# Side-chain recognition between a minibinder and a PilZ domain-containing protein

The target is a PilZ domain-containing protein from Aneurinibacillus, possibly a single domain of it, with the sequence: MEEQNRRQFFRLPLPHPLSSDVTIIRIKENAIETGKAQVLIEDISPGGLRFVSDVRLPATPQVILEFETEIMNKTLQLPGYIVRKILRDQQGIYEYGVKFTLDEGTYTELIPLLQLLAIRLRRTPIVGGCRFATNEELEKFNPNSKSS

The starting design is a 76-residue minibinder: SLEEYLKYSKILIELFDVNLPEVYAEGRAEGLTPDEAYEEAFEETVKLQSLFGSKKEMKIGKKGLKKHVKELKKQQ

The predicted pose of the binder on its target:
């Protein structure tokens, strides 16, 4: 292992996903205002997140998304773009990897929040002050609930 | 108005253009015809806009997108 790894990202798995509202804030050169869609965040790091949705989204830096959620009593607005897309088992649910486009201030604020959350998650999958998904939101992406 | 038609059509067409290569290729690999693959890209774009856009934007932009897709099919 080289000693040259100065920026280490930990990736925090979320046994119970966070609920997040997502907007599209840019398509190509056009800044836009959209309504919100609800998604589930299944892991998060200072550099990005992984979420699931039943909506096909483009994996390109030409479409900038903004994720709104609450972590350790802080409401966060996290802009980014999709860098990876995987269809889960042909059930119409997509898994997306996102790279954040945070300014330095938001990045610096996010790190200690995630470190604290990681500590709390060692004891319980549901931590106070975080917007964890409700049962209704979890069932939205459950293939069995869509069959009837 | 013409100005609204052009604006909302452009937004949907741009979203469709970024979706198209991947949706088309995946549809073709799954056995869809070229026309069906274009229709799938159209439907995915409309579905995406309906989740994020207003009812007005959706209605106006959809007309422009339909015209755009028809032109692409003719160029085959």
């Amino acid at each position: 292992m080289e000693e040259q790894n100065r920026r280490q990202f930990f990736r925090l798995p979320l046994p119970h996903p966070l609920s997040s509202d997502v907007t599209i804030i840019r398509i190509k050169e056009n800044a836009i205002e959209t309504g919100k869609a609800q998604v589930l965040i299944e892991d998060i790091s200072p550099g990005g997140l992984r979420f699931v949705s039943d909506v096909r989204l483009p994996a390109t830096p030409q479409v900038i998304l903004e994720f709104e959620t609450e972590i350790m009593n802080k409401t966060l607005q996290l802009p980014g773009y999709i860098v990876r897309k995987i269809l889960r088992d042909q059930q119409g649910i997509y898994e997306y990897g996102v790279k954040f486009t945070l300014d330095e201030g938001t990045y610096t604020e996010l790190i200690p929040l995630l470190q604290l959350l990681a500590i709390r998650l060692r004891r319980t999958p549901i931590v106070g002050g975080c917007r964890f998904a409700t049962n209704e939101e979890l069932e939205k992406f459950n293939p069995n609930s869509k069959s009837s | 108005s013409l100005e609204e038609y052009l604006k909302y059509s452009k937004i949907l067409i741009e979203l469709f253009d970024v979706n198209l290569p991947e949706v088309y290729a995946e549809g073709r690999a799954e056995g869809l015809t070229p026309d069906e693959a274009y229709e799938e890209a159209f439907e995915e774009t409309v579905k995406l806009q309906s989740l994020f856009g207003s009812k007005k934007e959706m209605k106006i932009g959809k007309k422009g997108l339909k015209k755009h897709v028809k032109e692409l099919k003719k160029q085959q």

The site combines strands and loops. The target's I24, I27, A37, V55, L57, P58 and V63 provide a nonpolar surface, and its K28, R56 and K85 supply positive charge. The binder meets them with two helices, presenting E14, L15, V18, E22, V23 and E26 from helix 1, and E44, L48, L51 and F52 from helix 2.

Each step compares one binder mutation with the template, meaning the best design so far. Every structure described here, like every gain, loss or lack of change in binding, is a computational estimate rather than a measurement.

## Step 1: F52Y

The F52Y variant is predicted to bind more weakly than the starting design. In helix 2, F52 rests among the target's V22, T23, I24, T34, A37 and L57, and its backbone hydrogen-bonds to that of G35. Tyrosine keeps the ring but adds a hydroxyl, which may be hard to accommodate in these largely nonpolar surroundings. The variant cannot be placed reliably on the target, so its contacts are unknown. The template keeps F52.

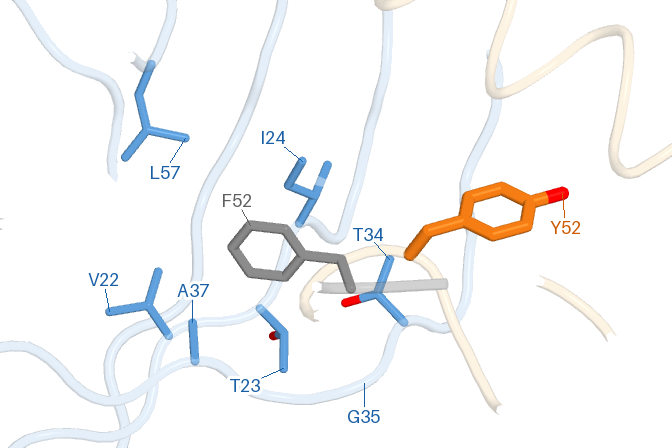
F52Y is shown with the old side chain in gray, the new one in orange and target residues, including I24, G35, A37 and L57, in blue. Here and below, any dashes link polar atoms that lie close in one sampled model; some don't hold up in repeat predictions, and the text doesn't count them.

## Step 2: F52N

F52N is expected to reduce affinity sharply. A small polar amide replaces the ring that lies against the target's I24, A37 and L57, and no dependable binding mode emerges. The loss of buried nonpolar surface probably explains why asparagine fares worse than tyrosine. The mutation is set aside.

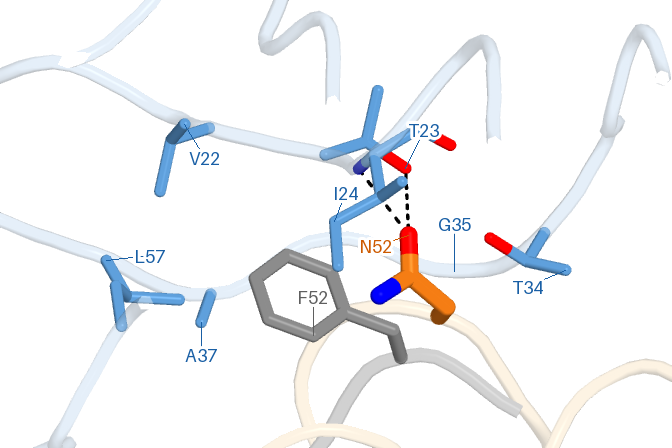
F52N is shown with target residues V22, T23, I24, T34, G35, A37 and L57.

## Step 3: L15P

L15P is predicted to impair binding. L15, in helix 1, makes a hydrophobic contact with the target's I27, whereas the proline variant has no well-defined position on the target. Proline has less reach than leucine and lacks the backbone NH used in helical hydrogen bonding, so it may both remove the contact and distort the helix. Leucine stays.

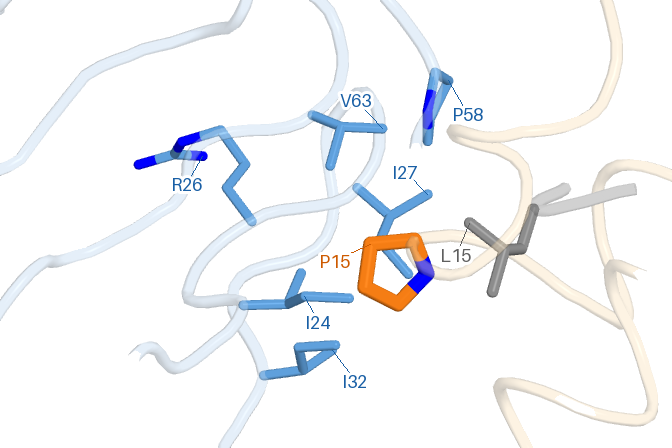
L15P is laid onto the template's pose, beside target residues including I24, I27, P58 and V63.

## Step 4: K47R

With K47R, predicted affinity is essentially unchanged. The lysine in helix 2 only grazes the target's D54, and arginine makes similarly slight contact with D54, V55 and R56, as might be expected of a conservative exchange at the rim. Elsewhere, the binder's D17 gains a salt bridge to the target's K28, and V18 also meets that lysine, without evident benefit. The template is unaltered.

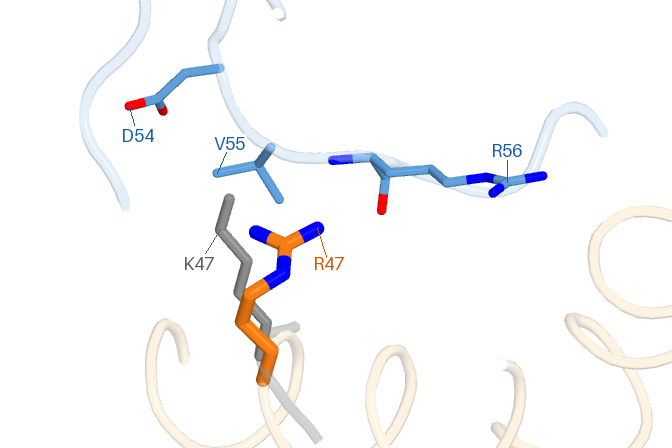
K47R appears alongside target residues D54, V55 and R56.

## Step 5: V18D

The V18D variant is expected to be a weaker binder. V18 projects from helix 1 onto the target's P58 and T60. Aspartate is similar in size but charged, and stripping water from a carboxylate to set it against a proline ring is likely to be costly. The variant's own arrangement on the target is too uncertain to confirm this, and valine is retained.

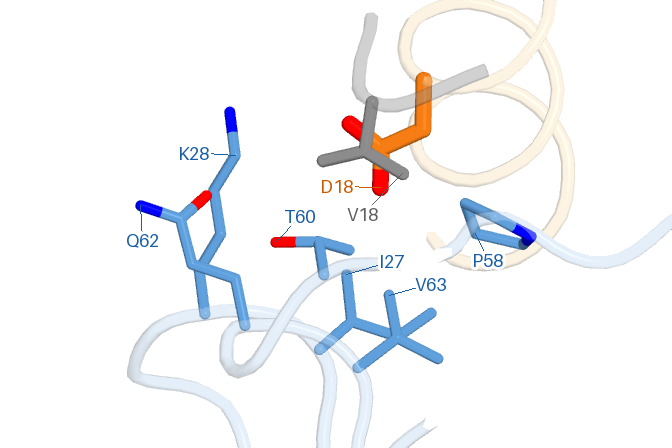
V18D is shown with target residues I27, K28, P58, T60, Q62 and V63.

## Step 6: F52H

F52H is predicted to impair binding severely. Histidine is aromatic, but its ring is smaller and much more polar than the phenyl group that sits against the target's I24, A37 and L57. No trustworthy complex is obtained. Aromatic character alone therefore seems insufficient here, and F52 remains.

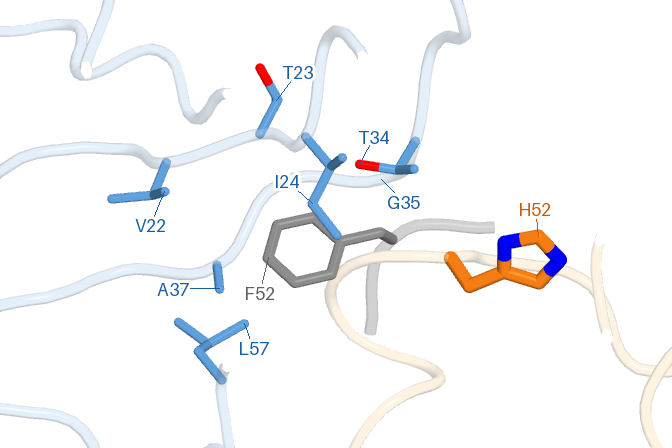
F52H is drawn among target residues V22, T23, I24, T34, G35, A37 and L57.

## Step 7: V23Y

The V23Y variant is predicted to bind about as tightly as the template. At this helix 1 position, valine and tyrosine both lean on the target's R56, so the larger ring apparently finds room but no new partner. The binder's D17 and V18 again pick up contacts with the target's K28. The mutation is not carried forward.

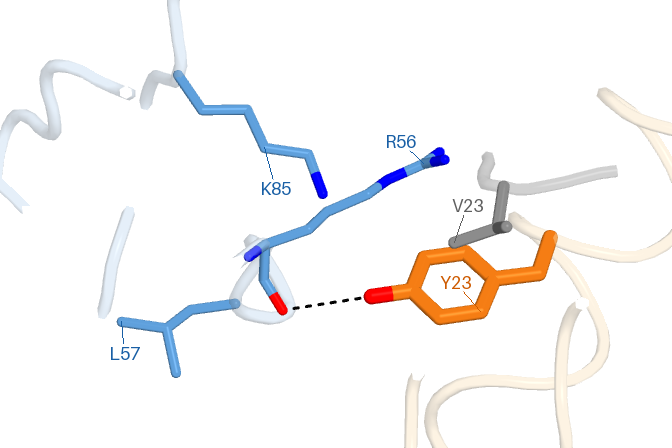
V23Y is shown near target residues R56, L57 and K85.

## Step 8: L51H

L51H is expected to enhance affinity greatly. Histidine lies against the target's V55, just as leucine does, and the contacts that change are in helix 1, away from this helix 2 position. The binder's E14 gives up its hydrogen bond to the target's N30 while gaining contact with I27 and a salt bridge to K28, and the binder's L15 reaches the target's I24.

A small adjustment in how the binder sits could contribute, but the local contacts do not explain so large an effect. The L51H variant becomes the template.

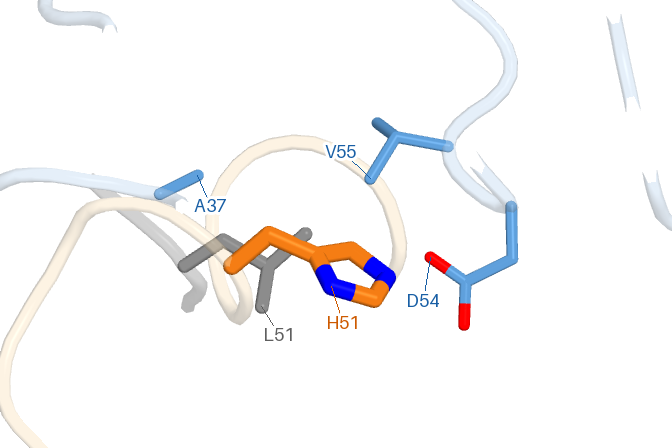
L51H appears with target residues A37, D54 and V55.

## Step 9: E14R

On the new template, E14R is predicted to impair binding. Arginine still touches the target's I27 and also meets N30, but the glutamate's packing and salt bridge with K28 disappear. So does the template's salt bridge between binder D17 and K28. Reversing the charge plausibly pushes this lysine away from an acidic stretch of helix 1. The mutation is dropped.

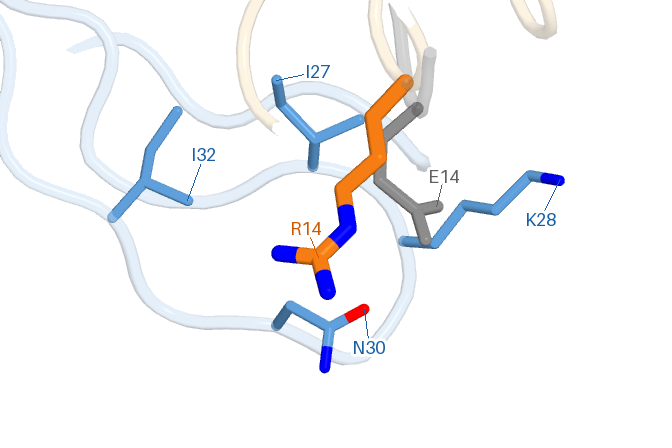
E14R is shown with target residues I27, K28, N30 and I32.

## Step 10: V23A

The V23A variant is predicted to bind more weakly. In this template V23 only brushes the target's R56, and alanine does the same, so the contacts offer no clear cause. Since tyrosine is tolerated in the starting design, the position may need some minimum bulk, perhaps to support the binder's own structure. Valine is kept.

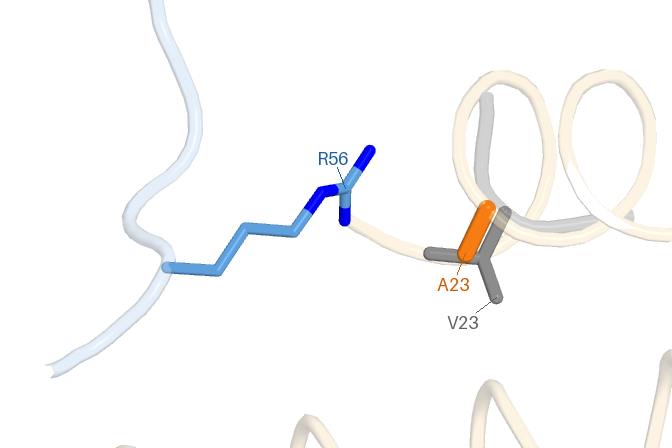
V23A is drawn beside target residue R56.

## Step 11: E14D

E14D is predicted to improve binding. Aspartate preserves the contacts with the target's I27 and K28, including the salt bridge, and adds a hydrogen bond to N30. The binder's V18 also gains contact with the target's Q62.

Read together with E14R, this suggests that negative charge suits the position and that the shorter side chain holds it where K28 and N30 can be engaged at once. D14 joins H51 in the template.

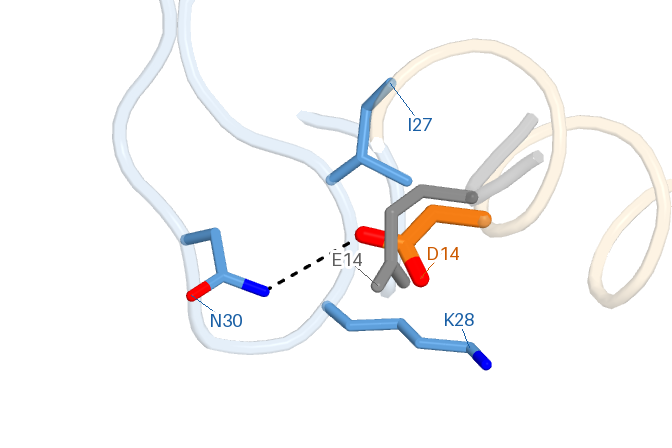
E14D is shown with target residues I27, K28 and N30.

## Step 12: E22F

The E22F variant is expected to be a much weaker binder. From helix 1, E22 forms salt bridges with the target's R56 and K85, whereas phenylalanine makes no persistent contact with the target. The binder's E44 gains a salt bridge to R56, but this evidently does not compensate. A carboxylate within reach of both basic residues appears to matter greatly, and E22 stays.

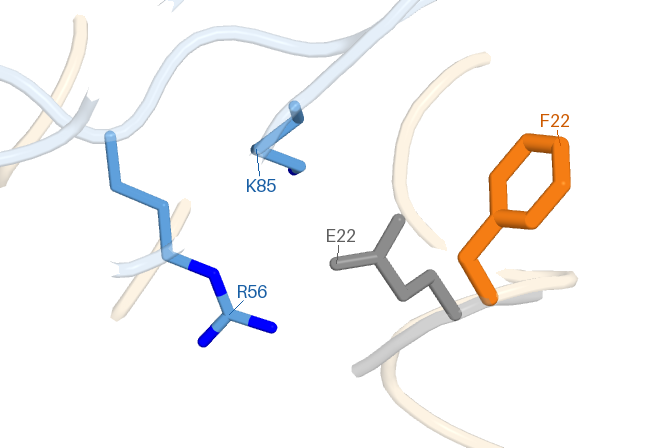
E22F appears beside target residues R56 and K85.

## Step 13: F52N

In the template carrying D14 and H51, F52N is again expected to reduce affinity greatly. Here F52 contacts the target's T23, I24, A37 and L57 and keeps its backbone hydrogen bond to G35, while the asparagine variant has no reliable placement. The gains made elsewhere do not seem to lessen the need for the ring, which is retained.

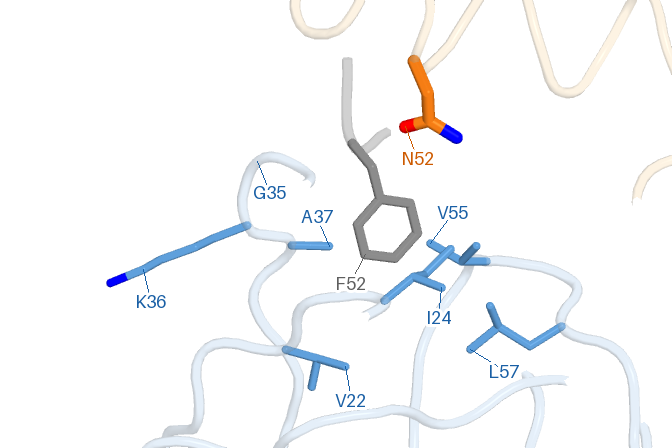
F52N is laid onto the template's pose, among target residues including I24, G35, A37 and L57.

## Step 14: F52W

The F52W variant is predicted to bind more weakly. Tryptophan preserves the backbone hydrogen bond to the target's G35 and adds a hydrogen bond to the backbone of V22. It loses contact with T23, but keeps I24, A37 and L57 and spreads onto V22, T34, G35, K36 and V55.

These broader contacts do not account for the outcome. The bulkier indole may fit only with some strain, which would agree with the penalty for tyrosine, also larger than phenylalanine. The template keeps F52.

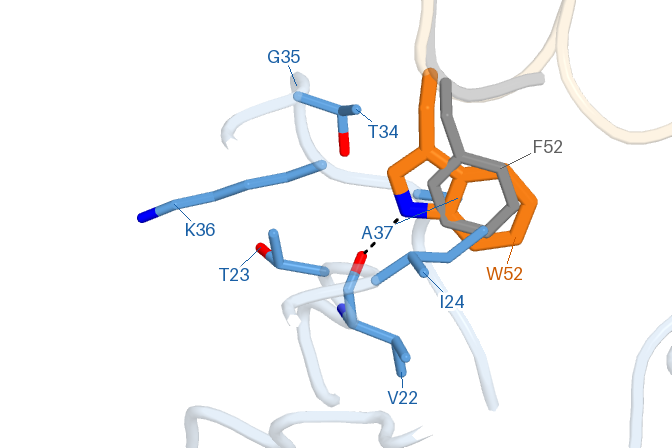
F52W is shown with target residues V22, T23, I24, T34, G35, K36 and A37.

## Step 15: L15M

With L15M, the design is predicted to bind more tightly. Leucine in this template rests on the target's I27, and methionine keeps that contact while extending to P58 and V63. Its longer, unbranched side chain probably follows this nonpolar surface more closely and, unlike proline, is well suited to a helix. M15 is carried into the template.

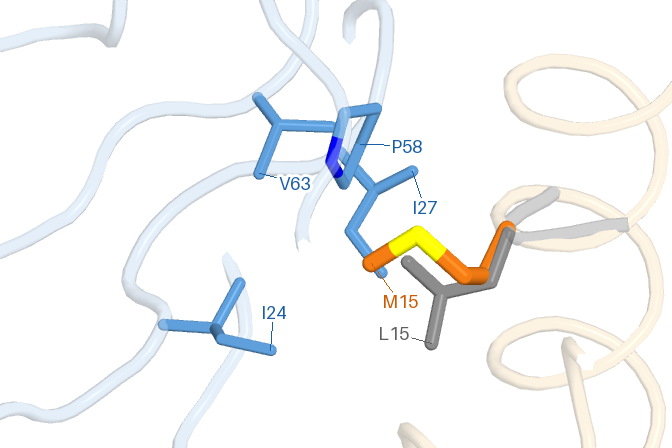
L15M is drawn with target residues I24, I27, P58 and V63.

## Step 16: Q49M

Q49M is expected to leave affinity much as it is. The glutamine in helix 2 skims the target's I24 and I27, while methionine settles more firmly against I24. The pairing is chemically reasonable, but any benefit appears too small to register or is offset elsewhere. Glutamine remains.

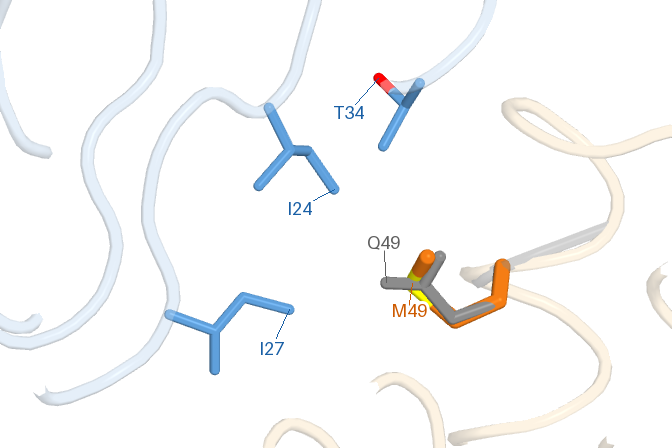
Q49M appears with target residues I24, I27 and T34.

## Step 17: K10Q

No appreciable change in binding is predicted for K10Q. Lysine and glutamine both make only glancing contact from helix 1 with the target's N30, suggesting that the positive charge matters little at this edge of the interface. The template keeps K10.

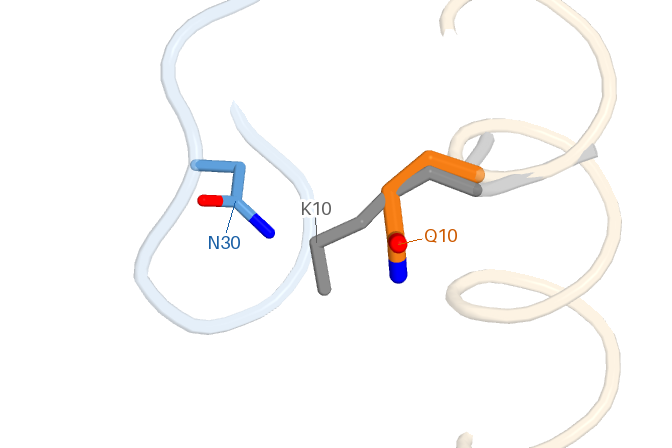
K10Q is shown beside target residue N30.

## The resulting design: E14D, L15M and L51H

The best design of the series carries E14D, L15M and L51H, and is predicted to bind far more tightly than the starting design, through a confidently modelled interface. Its sequence is: SLEEYLKYSKILIDMFDVNLPEVYAEGRAEGLTPDEAYEEAFEETVKLQSHFGSKKEMKIGKKGLKKHVKELKKQQ

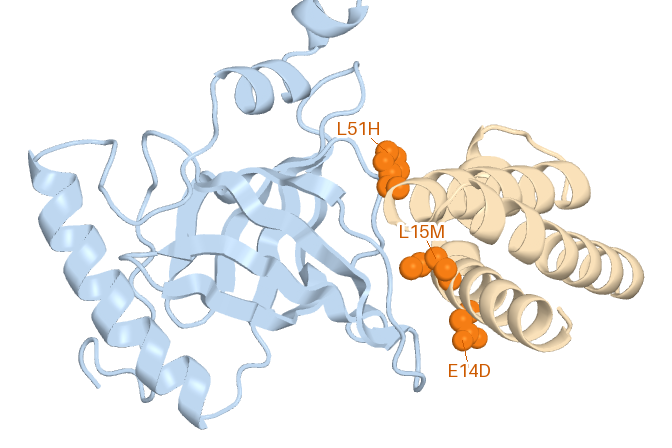
The whole final complex shows the target in pale blue and the binder in pale orange, with the side chains of D14, M15 and H51 as orange spheres.

## What the target wants from a binder

On helix 2, the predictions favor phenylalanine at position 52, with its ring against the target's I24, A37 and L57 and its backbone bonded to G35. Smaller polar residues are very costly there, and larger aromatic ones also lose ground. Nearby, the binder's L48 covers the target's L57, and histidine is strongly preferred to leucine at position 51, beside the target's V55, although the reason is unclear.

On helix 1, they favor nonpolar side chains at positions 15 and 18, with methionine reaching the target's I27, P58 and V63, and valine meeting K28, P58, Q62 and V63. Acidic residues flank this pair: the binder's D14 and D17 engage the target's K28, E22 bridges R56 and K85, and E26 also pairs with R56. At position 14, aspartate is preferred to glutamate.

The changes to avoid on this helix are charge reversal at 14, proline at 15, a carboxylate at 18, loss of the acid at 22 and truncation to alanine at 23. K10Q, V23Y, K47R and Q49M are tolerated, but none is expected to enhance affinity.